The target is a C-type lectin domain-containing protein from Patiria miniata.

Target sequence: MAKFQTSFVLFIICFVLNGIMDHGSMVLGCAPCNTGWIEFGNRCHLIVNKQKSFQDAEAYCQGLSRPGRPAHLMSINSKKENDFLEEYAKTITGLGTKLWIGFKQSASPKWLDGSRDSYRNWAPGQPNSGSSVPCVRVANPGGGWADTVCNNEYPFICEMPYRFTTK

Starting minibinder sequence: QPPGFSPEQMMALAERAMYLIEVYMEANGGRPPYAYRDDDDDDDDDDDEDRRRLMAMGMMNFMANIFQNALQNAQ

Predicted structure:
């Protein structure tokens, strides 16, 4: 009880400082990400459970950008990151949802956020749709990635850098 | 409770979020979600009690962000 009470009070103070102290005062932030965003791997993530085309999803993410912190559809740069984000998606949206990721087969670099990482998690037999369908989604949780028609509408994950960029 | 969530839905979300914290920690060498910390921290000048409080606060902040994200998406 006492530990919970103390932790709860500190939690509230941290939320107040993040929300109220942002108008030009010294930042005493308790978290590297804005409220509602989930930290992992030095980047912040937000699931948007709205059905949008690939282009509209990317535009939505870019609209969330902050000064010096451009937001994009998420890149996946390691197995650890892939596994975390699958579980995060299950936590928020429930099972079996397909998600846009910021990978476009016709682009260079293929990740829209500029990542040149070589990690790939294609589902068996993927990619398989040819050059006319360069957009990529998660096939289902644990099923890997698949190329698909860019005008299909799926929910998605936006990603941006941490609030604290020094060092 | 937040709009659009029953008590049962809130408990289920909390359980999933606790598991997500476990997944997070496994991926980060046992380290918990971000805890409040000053950037000039040499990691041992606070006593063990304060470090535990910051860890608990980081986990609670992670949970709050999950709930806020879920609330926004239940709109």
């Amino acid at each position: 009880m006492a530990k919970f009470q103390t932790s709860f009070v500190l939690f509230i103070i941290c939320f107040v400082l993040n929300g109220i102290m942002d108008h030009g005062s010294m930042v005493l932030g308790c978290a590297p990400c804005n409220t509602g965003w989930i930290e992992f791997g030095n980047r912040c993530h937000l699931i948007v459970n709205k059905q949008k085309s690939f282009q509209d999803a990317e535009a939505y993410c870019q609209g969330l950008s902050r000064p010096g912190r451009p937001a994009h559809l998420m890149s996946i740069n390691s197995k650890k990151e892939n596994d975390f984000l699958e579980e995060y998606a299950k936590t928020i949206t429930g099972l079996g949802t397909k998600l846009w990721i910021g990978f476009k087969q016709s682009a260079s670099p293929k990740w829209l956020d500029g990542s040149r990482d070589s990690y790939r998690n294609w589902a068996p037999g993927q990619p398989n749709s040819g050059s006319s369908v360069p957009c990529v989604r998660v096939a289902n949780p644990g099923g890997g990635w698949a190329d698909t028609v860019c005008n299909n509408e799926y929910p998605f994950i936006c990603e941006m850098p941490y609030r604290f960029t020094t060092k | 409770q937040p709009p659009g969530f029953s008590p049962e839905q809130m408990m289920a979300l909390a359980e999933r979020a606790m598991y997500l914290i476990e997944v997070y920690m496994e991926a980060n060498g046992g380290r918990p979600p971000y805890a409040y910390r000053d950037d000039d921290d040499d990691d041992d000048d606070d006593d063990d009690e304060d470090r535990r409080r910051l860890m608990a606060m980081g986990m609670m902040n992670f949970m709050a962000n999950i709930f806020q994200n879920a609330l926004q998406n239940a709109q």

All structures and binding outcomes here are computed predictions, and none comes from an experiment.

## Mutant 1: Q72L

Binder Q72, in helix 2, only grazes target L46. With leucine there, the mutant is predicted to bind about as tightly as the starting sequence, which remains the working design. The binder settles differently, and L72 finds no lasting partner, so the added hydrophobicity seems to go unused.

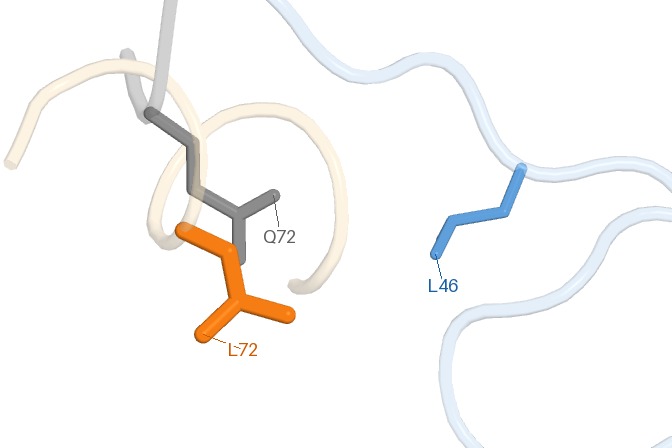
Q72L near target L46, with the old side chain in gray, the new one in orange and target residues in blue. Only one of the repeated predictions is pictured each time, with dashes for its possible hydrogen bonds; a bond that most other predictions lack is treated as absent in the text.

## Mutant 2: N73V

Near the end of helix 2, binder N73 hydrogen-bonds to the backbone of target I47 and N49 and rests against N49 and I92. The valine mutant is predicted to bind more tightly and becomes the working design.

V73 still touches target N49 and I92, and it bonds to N49 through its own backbone. As the binder repositions, its N65 and N69 reach target I38, while its V23, Y24 and F62 leave target F84. A compact nonpolar side chain probably suits the surface beside I92, though the new seating may also contribute.

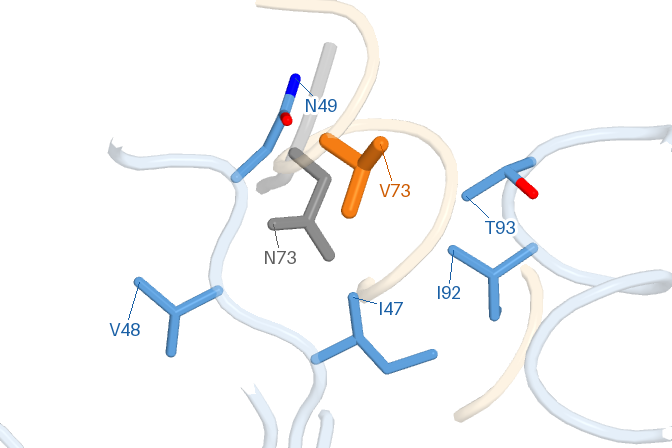
N73V among target I47, V48, N49, I92 and T93.

## Mutant 3: L54N, N65W, N69I

All three substitutions fall in helix 2. Binder L54 has no regular partner, but N65 hydrogen-bonds to the backbone of target G36 and W37, and N69 bonds to target Y88 and the I47 backbone. This combination is predicted to bind far more weakly.

It cannot be placed reliably on the target, so its contacts are unknown. Losing both amides is a plausible cause, as is the bulk of tryptophan, but their effects cannot be separated here.

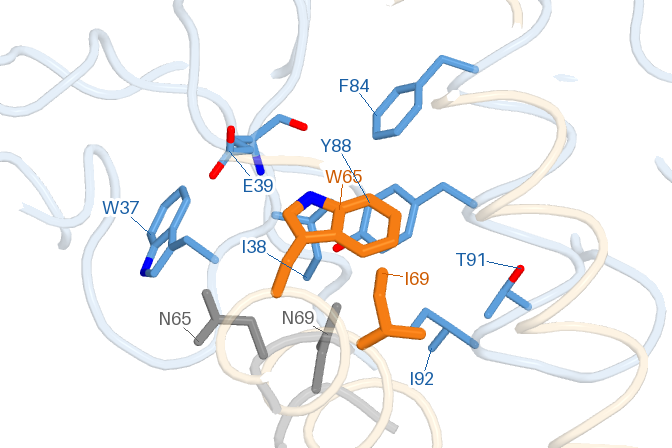
N65W and N69I overlaid on the working design's pose, near target W37, I38, Y88 and I92.

## Mutant 4: L54I

This time binder L54, which makes no persistent contact with the target, changes alone. Predicted binding is essentially unchanged, and the working design keeps leucine. I54 also stays out of the interface, which likely explains why moving the side chain's branch point matters so little.

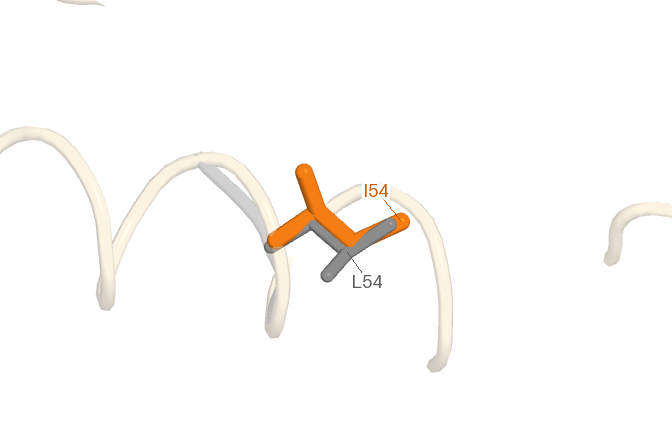
L54I with the earlier binder overlaid on the new pose and no target residue near enough to draw.

## Mutant 5: M57I

In the working design, M57 of helix 2 lies against target V27. The isoleucine mutant is predicted to bind about equally well and is not carried forward. The binder moves and I57 holds no stable contact, suggesting that the touch on V27 is dispensable.

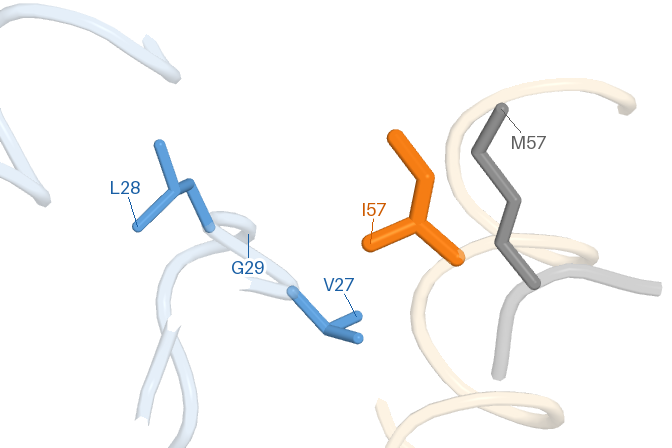
M57I beside target V27, L28 and G29.

## Mutant 6: L54Y

A large aromatic side chain replaces the unengaged binder L54. There is no real change in predicted binding, so leucine stays. Y54 forms no consistent contact either. A shift brings binder F62 back against target F84, with no evident benefit.

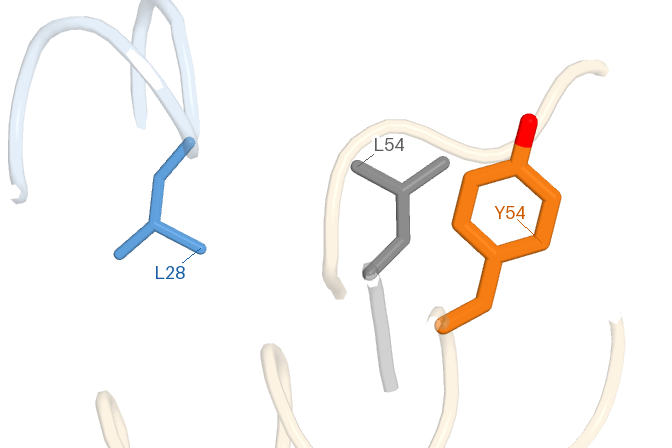
L54Y with target L28 nearby.

## Mutant 7: V23Y, Y34M, N69V

Binder V23 in helix 1 touches target E87, and loop residue Y34 brushes target P32 and E39. Binder N69 sits against target I38 and I92 while bonding to I47 and Y88. Together, the substitutions give a mutant predicted to bind more weakly.

Y23 spreads across target D83, F84 and E87, and M34 remains peripheral. V69 retains only the I92 contact. Its missing hydrogen bonds may outweigh the tyrosine's wider reach, although binder L13 and R16 also lose interactions as the complex rearranges.

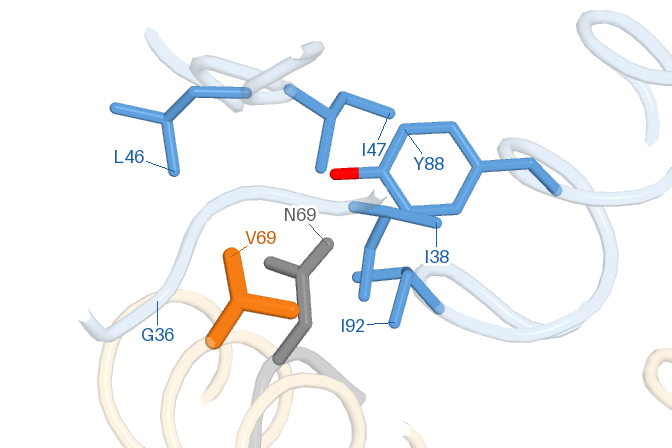
N69V surrounded by target I38, L46, I47, Y88 and I92.

## Mutant 8: R16S, A27K, F62R

In binder helix 1, R16 hydrogen-bonds to the backbone of target K90 and T91, and A27 nestles against target F40 and K80. Binder F62, in helix 2, contacts target I38 and E39. Much weaker binding is predicted, and no trustworthy arrangement emerges.

Any of the three could be responsible. Serine lacks arginine's reach, lysine brings bulk and positive charge next to target K80, and arginine puts a charge beside the nonpolar I38.

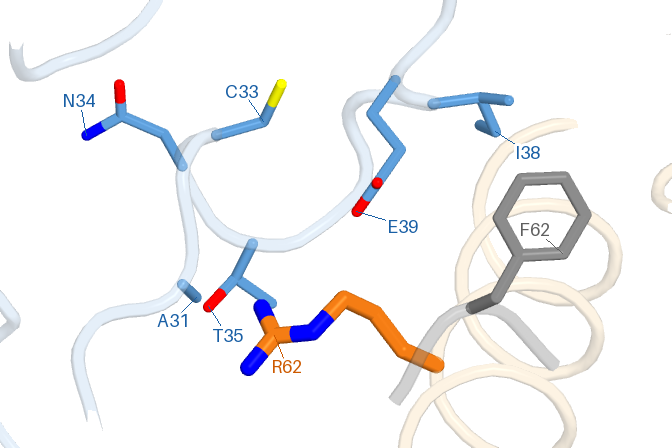
F62R superimposed on the working design's pose, near target A31, T35, I38 and E39.

## Mutant 9: N69I

Here the only substitution is at binder N69, the hydrogen-bond partner of target Y88 and the I47 backbone. The mutant is predicted to bind more weakly, so asparagine stays.

I69 touches target L46 and I92, but its side chain can form neither bond. Binder V23, Y24 and F62 return to target F84 while other contacts lapse. Since valine also lost these bonds in mutant 7, the site appears to need a polar group despite its greasy surroundings. Covering polar target atoms without giving them a partner is generally costly.

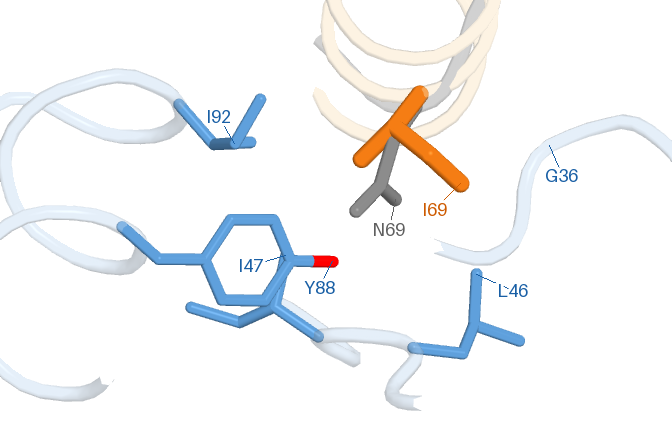
N69I near target L46, I47, Y88 and I92, with the earlier binder overlaid on the new pose.

## Mutant 10: Y34V, N65L, I66T

Binder Y34 skims target P32 and E39, and binder I66 lightly meets target I38, T91 and I92. Binder N65 is more engaged, bonding to the target backbone at G36 and W37. This mutant is predicted to bind much more weakly.

V34 and T66 remain marginal, while L65 lies against target G36 and I38 without the backbone bonds. Binder Y24 also loses its hydrogen bond to target E39. These polar losses are a likely explanation, though no one substitution can be blamed.

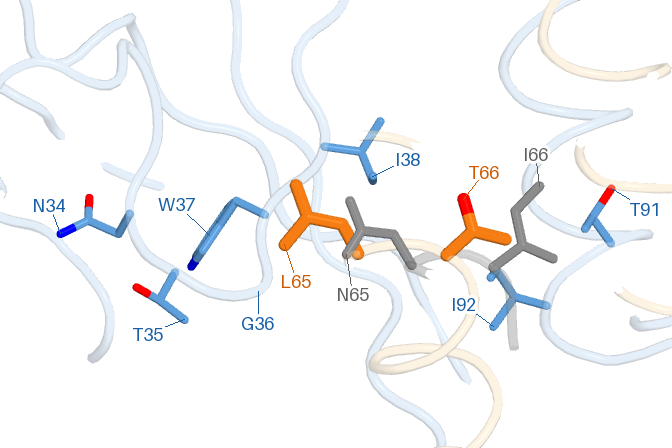
N65L and I66T beside target G36, W37, I38, T91 and I92.

## Mutant 11: L54R

Arginine introduces a positive charge in place of binder L54, which has no firm target contact. The mutant is predicted to bind about as well as the working design and is set aside. R54 stays unengaged, although binder Y24 and F62 move onto target F84. Position 54 has now accepted branched, aromatic and charged side chains, probably because it lies outside the interface.

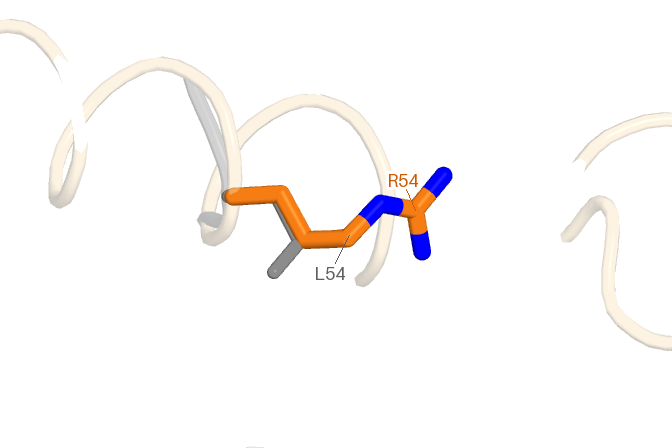
L54R with the earlier binder superimposed on the new pose and no target residue within drawing range.

## Mutant 12: P33L, M57I, V73I

Binder loop residue P33 just reaches target E39, M57 touches target V27, and V73 rests on target N49 and I92. Predicted binding is far weaker with these substitutions.

L33 grazes target E39 and Y162, and I57 grazes target L28. I73 keeps valine's interactions and adds target I47, while binder N65 and N69 slip off target I38. The contacts do not readily explain so large a drop. M57I was neutral alone, which points toward the lost proline, the larger residue at 73 or the combination.

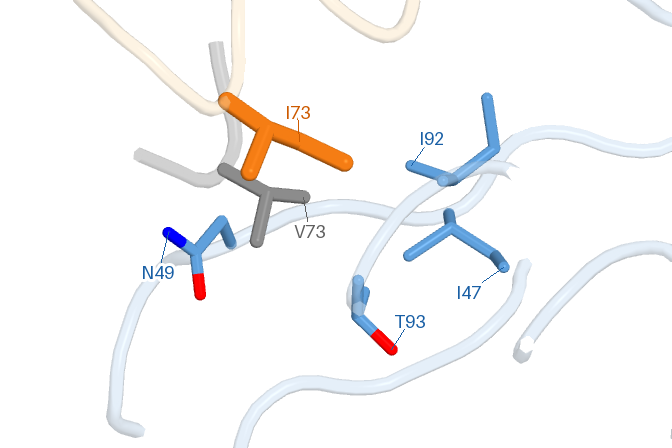
V73I among target I47, N49, I92 and T93.

## Mutant 13: Y19E, N65V, N69I

Binder Y19 in helix 1 leans on target E87, while N65 and N69 supply hydrogen bonds to target G36, W37, I47 and Y88. The mutant is predicted to bind far more weakly, and its placement is too uncertain to assign contacts.

N69I was already harmful alone. Removing the other amide may compound that loss, and a glutamate at 19 could repel target E87.

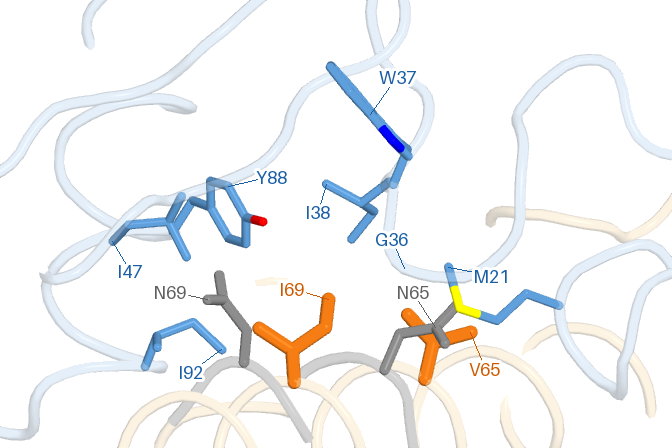
N69I and N65V with target G36, W37, I38, I47, Y88 and I92.

## Mutant 14: L20R

Binder L20, in helix 1, is tucked among F84, E87, Y88 and T91 on a target helix. With this single substitution, the binder is predicted to bind much more weakly, and no dependable complex is obtained. Leucine probably fills a largely nonpolar hollow where a long, charged side chain is hard to bury, even with the acidic E87 close by.

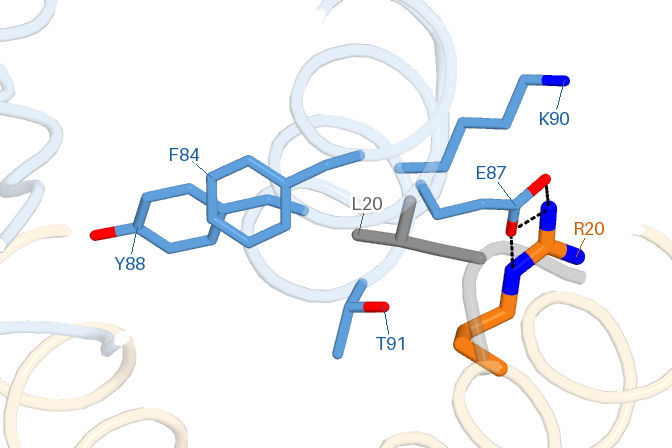
L20R facing target F84, E87, Y88, K90 and T91.

## Mutant 15: M57Q, F62M, V73Q

Three hydrophobic residues of binder helix 2 change: M57 beside target V27, F62 beside target I38 and E39, and V73 beside target N49 and I92. The prediction is for weaker binding.

Q57 has no lasting partner, and M62 holds only I38. Q73 bonds to the backbone of target I47 and N49, as the original asparagine did, and touches V48, but it leaves I92. Reduced nonpolar packing may be the cost, and the restored hydrogen bonds do not rescue the combination.

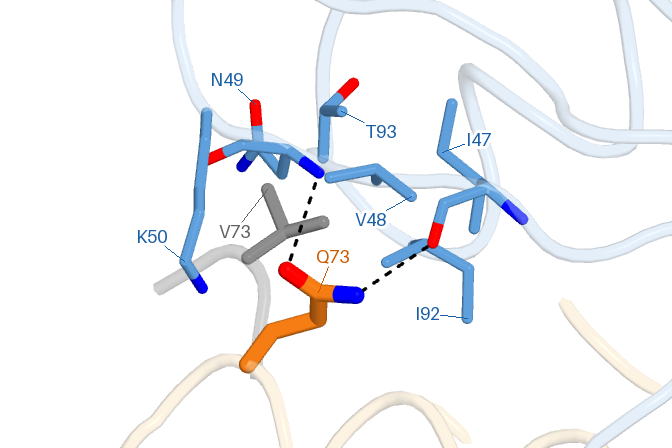
V73Q near target I47, V48, N49 and I92.

## Mutant 16: A27Q, F62H, V73A

Binder A27 fits against target F40 and K80, F62 covers target I38 and E39, and V73 meets target N49 and I92. Once all three are replaced, the binder is predicted to bind far more weakly.

Without a credible model of the complex, the reasons are tentative. Glutamine may crowd the space alanine occupied, while histidine and alanine offer less hydrophobic surface than the residues they replace.

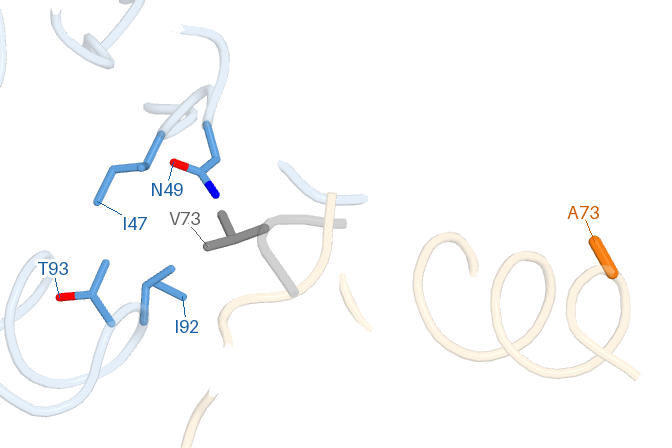
V73A overlaid on the working design's pose, beside target I47, N49, I92 and T93.

## Mutant 17: Y19K, Y34K, Q72M

Binder Y19 rests on target E87, whereas Y34 has only glancing contact with target P32 and E39, as Q72 does with target L46. This mutant is predicted to bind more tightly, and all three substitutions enter the working design.

M72 now sits against L46, perhaps because flexible methionine reaches where leucine did not in mutant 1. K19 and K34 only brush target E87 and E39, respectively, but their charges may complement those acids. In the adjusted complex, binder R16 adds a hydrogen bond from its backbone to target T91 and a contact with G94, and binder Y36 pairs backbone to backbone with target C30. No substitution was tried alone, so the credit belongs to the set.

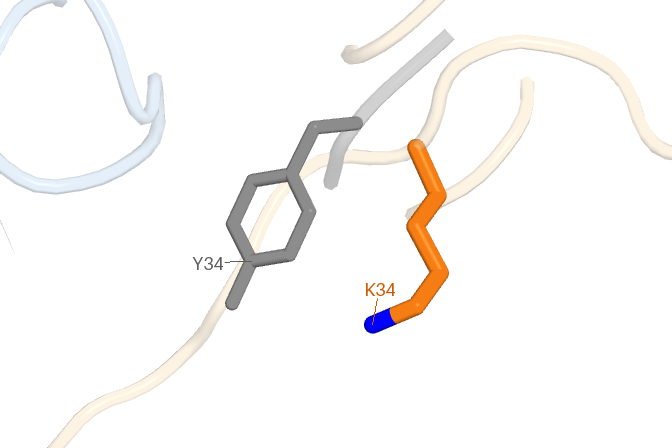
Y34K with the earlier binder overlaid on the new pose and no target residue close enough to show.

## Mutant 18: L71P

Binder L71, late in helix 2, has no sustained contact with the target. The proline mutant is predicted to bind much more weakly, so leucine is retained.

P71 is equally unengaged, yet binder N65 loses contact with target T35 and I38, and binder Q68 with target G36. Proline lacks the backbone NH needed for helical hydrogen bonding, so it probably distorts the segment that presents these residues.

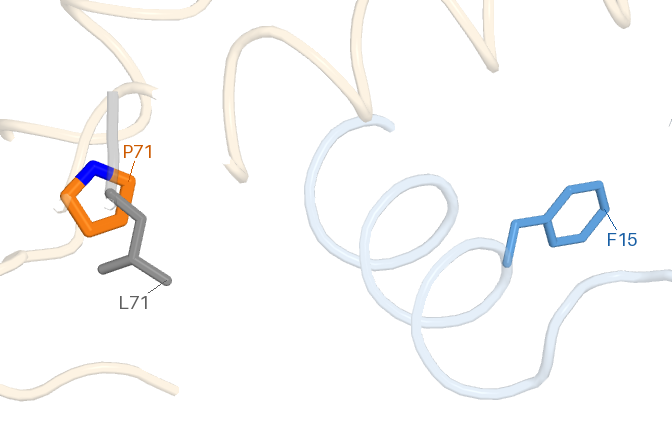
L71P with target F15 nearby.

## What this target wants

The best design overall is mutant 17, which carries Y19K, Y34K, Q72M and N73V. It is predicted to bind far more tightly than the starting minibinder, and its interface is modelled with confidence.

Final sequence: QPPGFSPEQMMALAERAMKLIEVYMEANGGRPPKAYRDDDDDDDDDDDEDRRRLMAMGMMNFMANIFQNALMVAQ

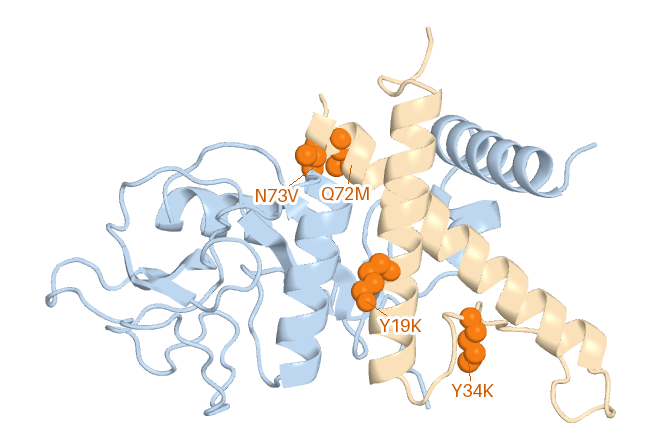
The whole final complex, with the target in pale blue, the binder in pale orange and the side chains changed from the start as orange spheres.

On binder helix 1, the predictions favor a nonpolar leucine at 20, seated among target F84, E87, Y88 and T91. Around it, binder R16 bonds to the target backbone at K90 and T91, Y24 bonds to target E39, and the small A27 fits beside target F40, though none of these three was varied alone.

On helix 2, they favor asparagines at 65 and 69 to satisfy the target's backbone and Y88, with the most direct evidence at 69. Hydrophobic side chains appear to suit the flanking positions: phenylalanine at 62 against target I38, methionine at 72 against target L46, and valine at 73 against target I92. Lysines at binder 19 and 34, near target glutamates, are supported only as a set with M72. Binder position 54 is permissive, and 57 tolerates isoleucine.

The predictions argue against burying arginine at 20, trading the amides at 65 and 69 for hydrophobic groups, and putting proline into helix 2, even at a position such as 71 that has no lasting contact with the target.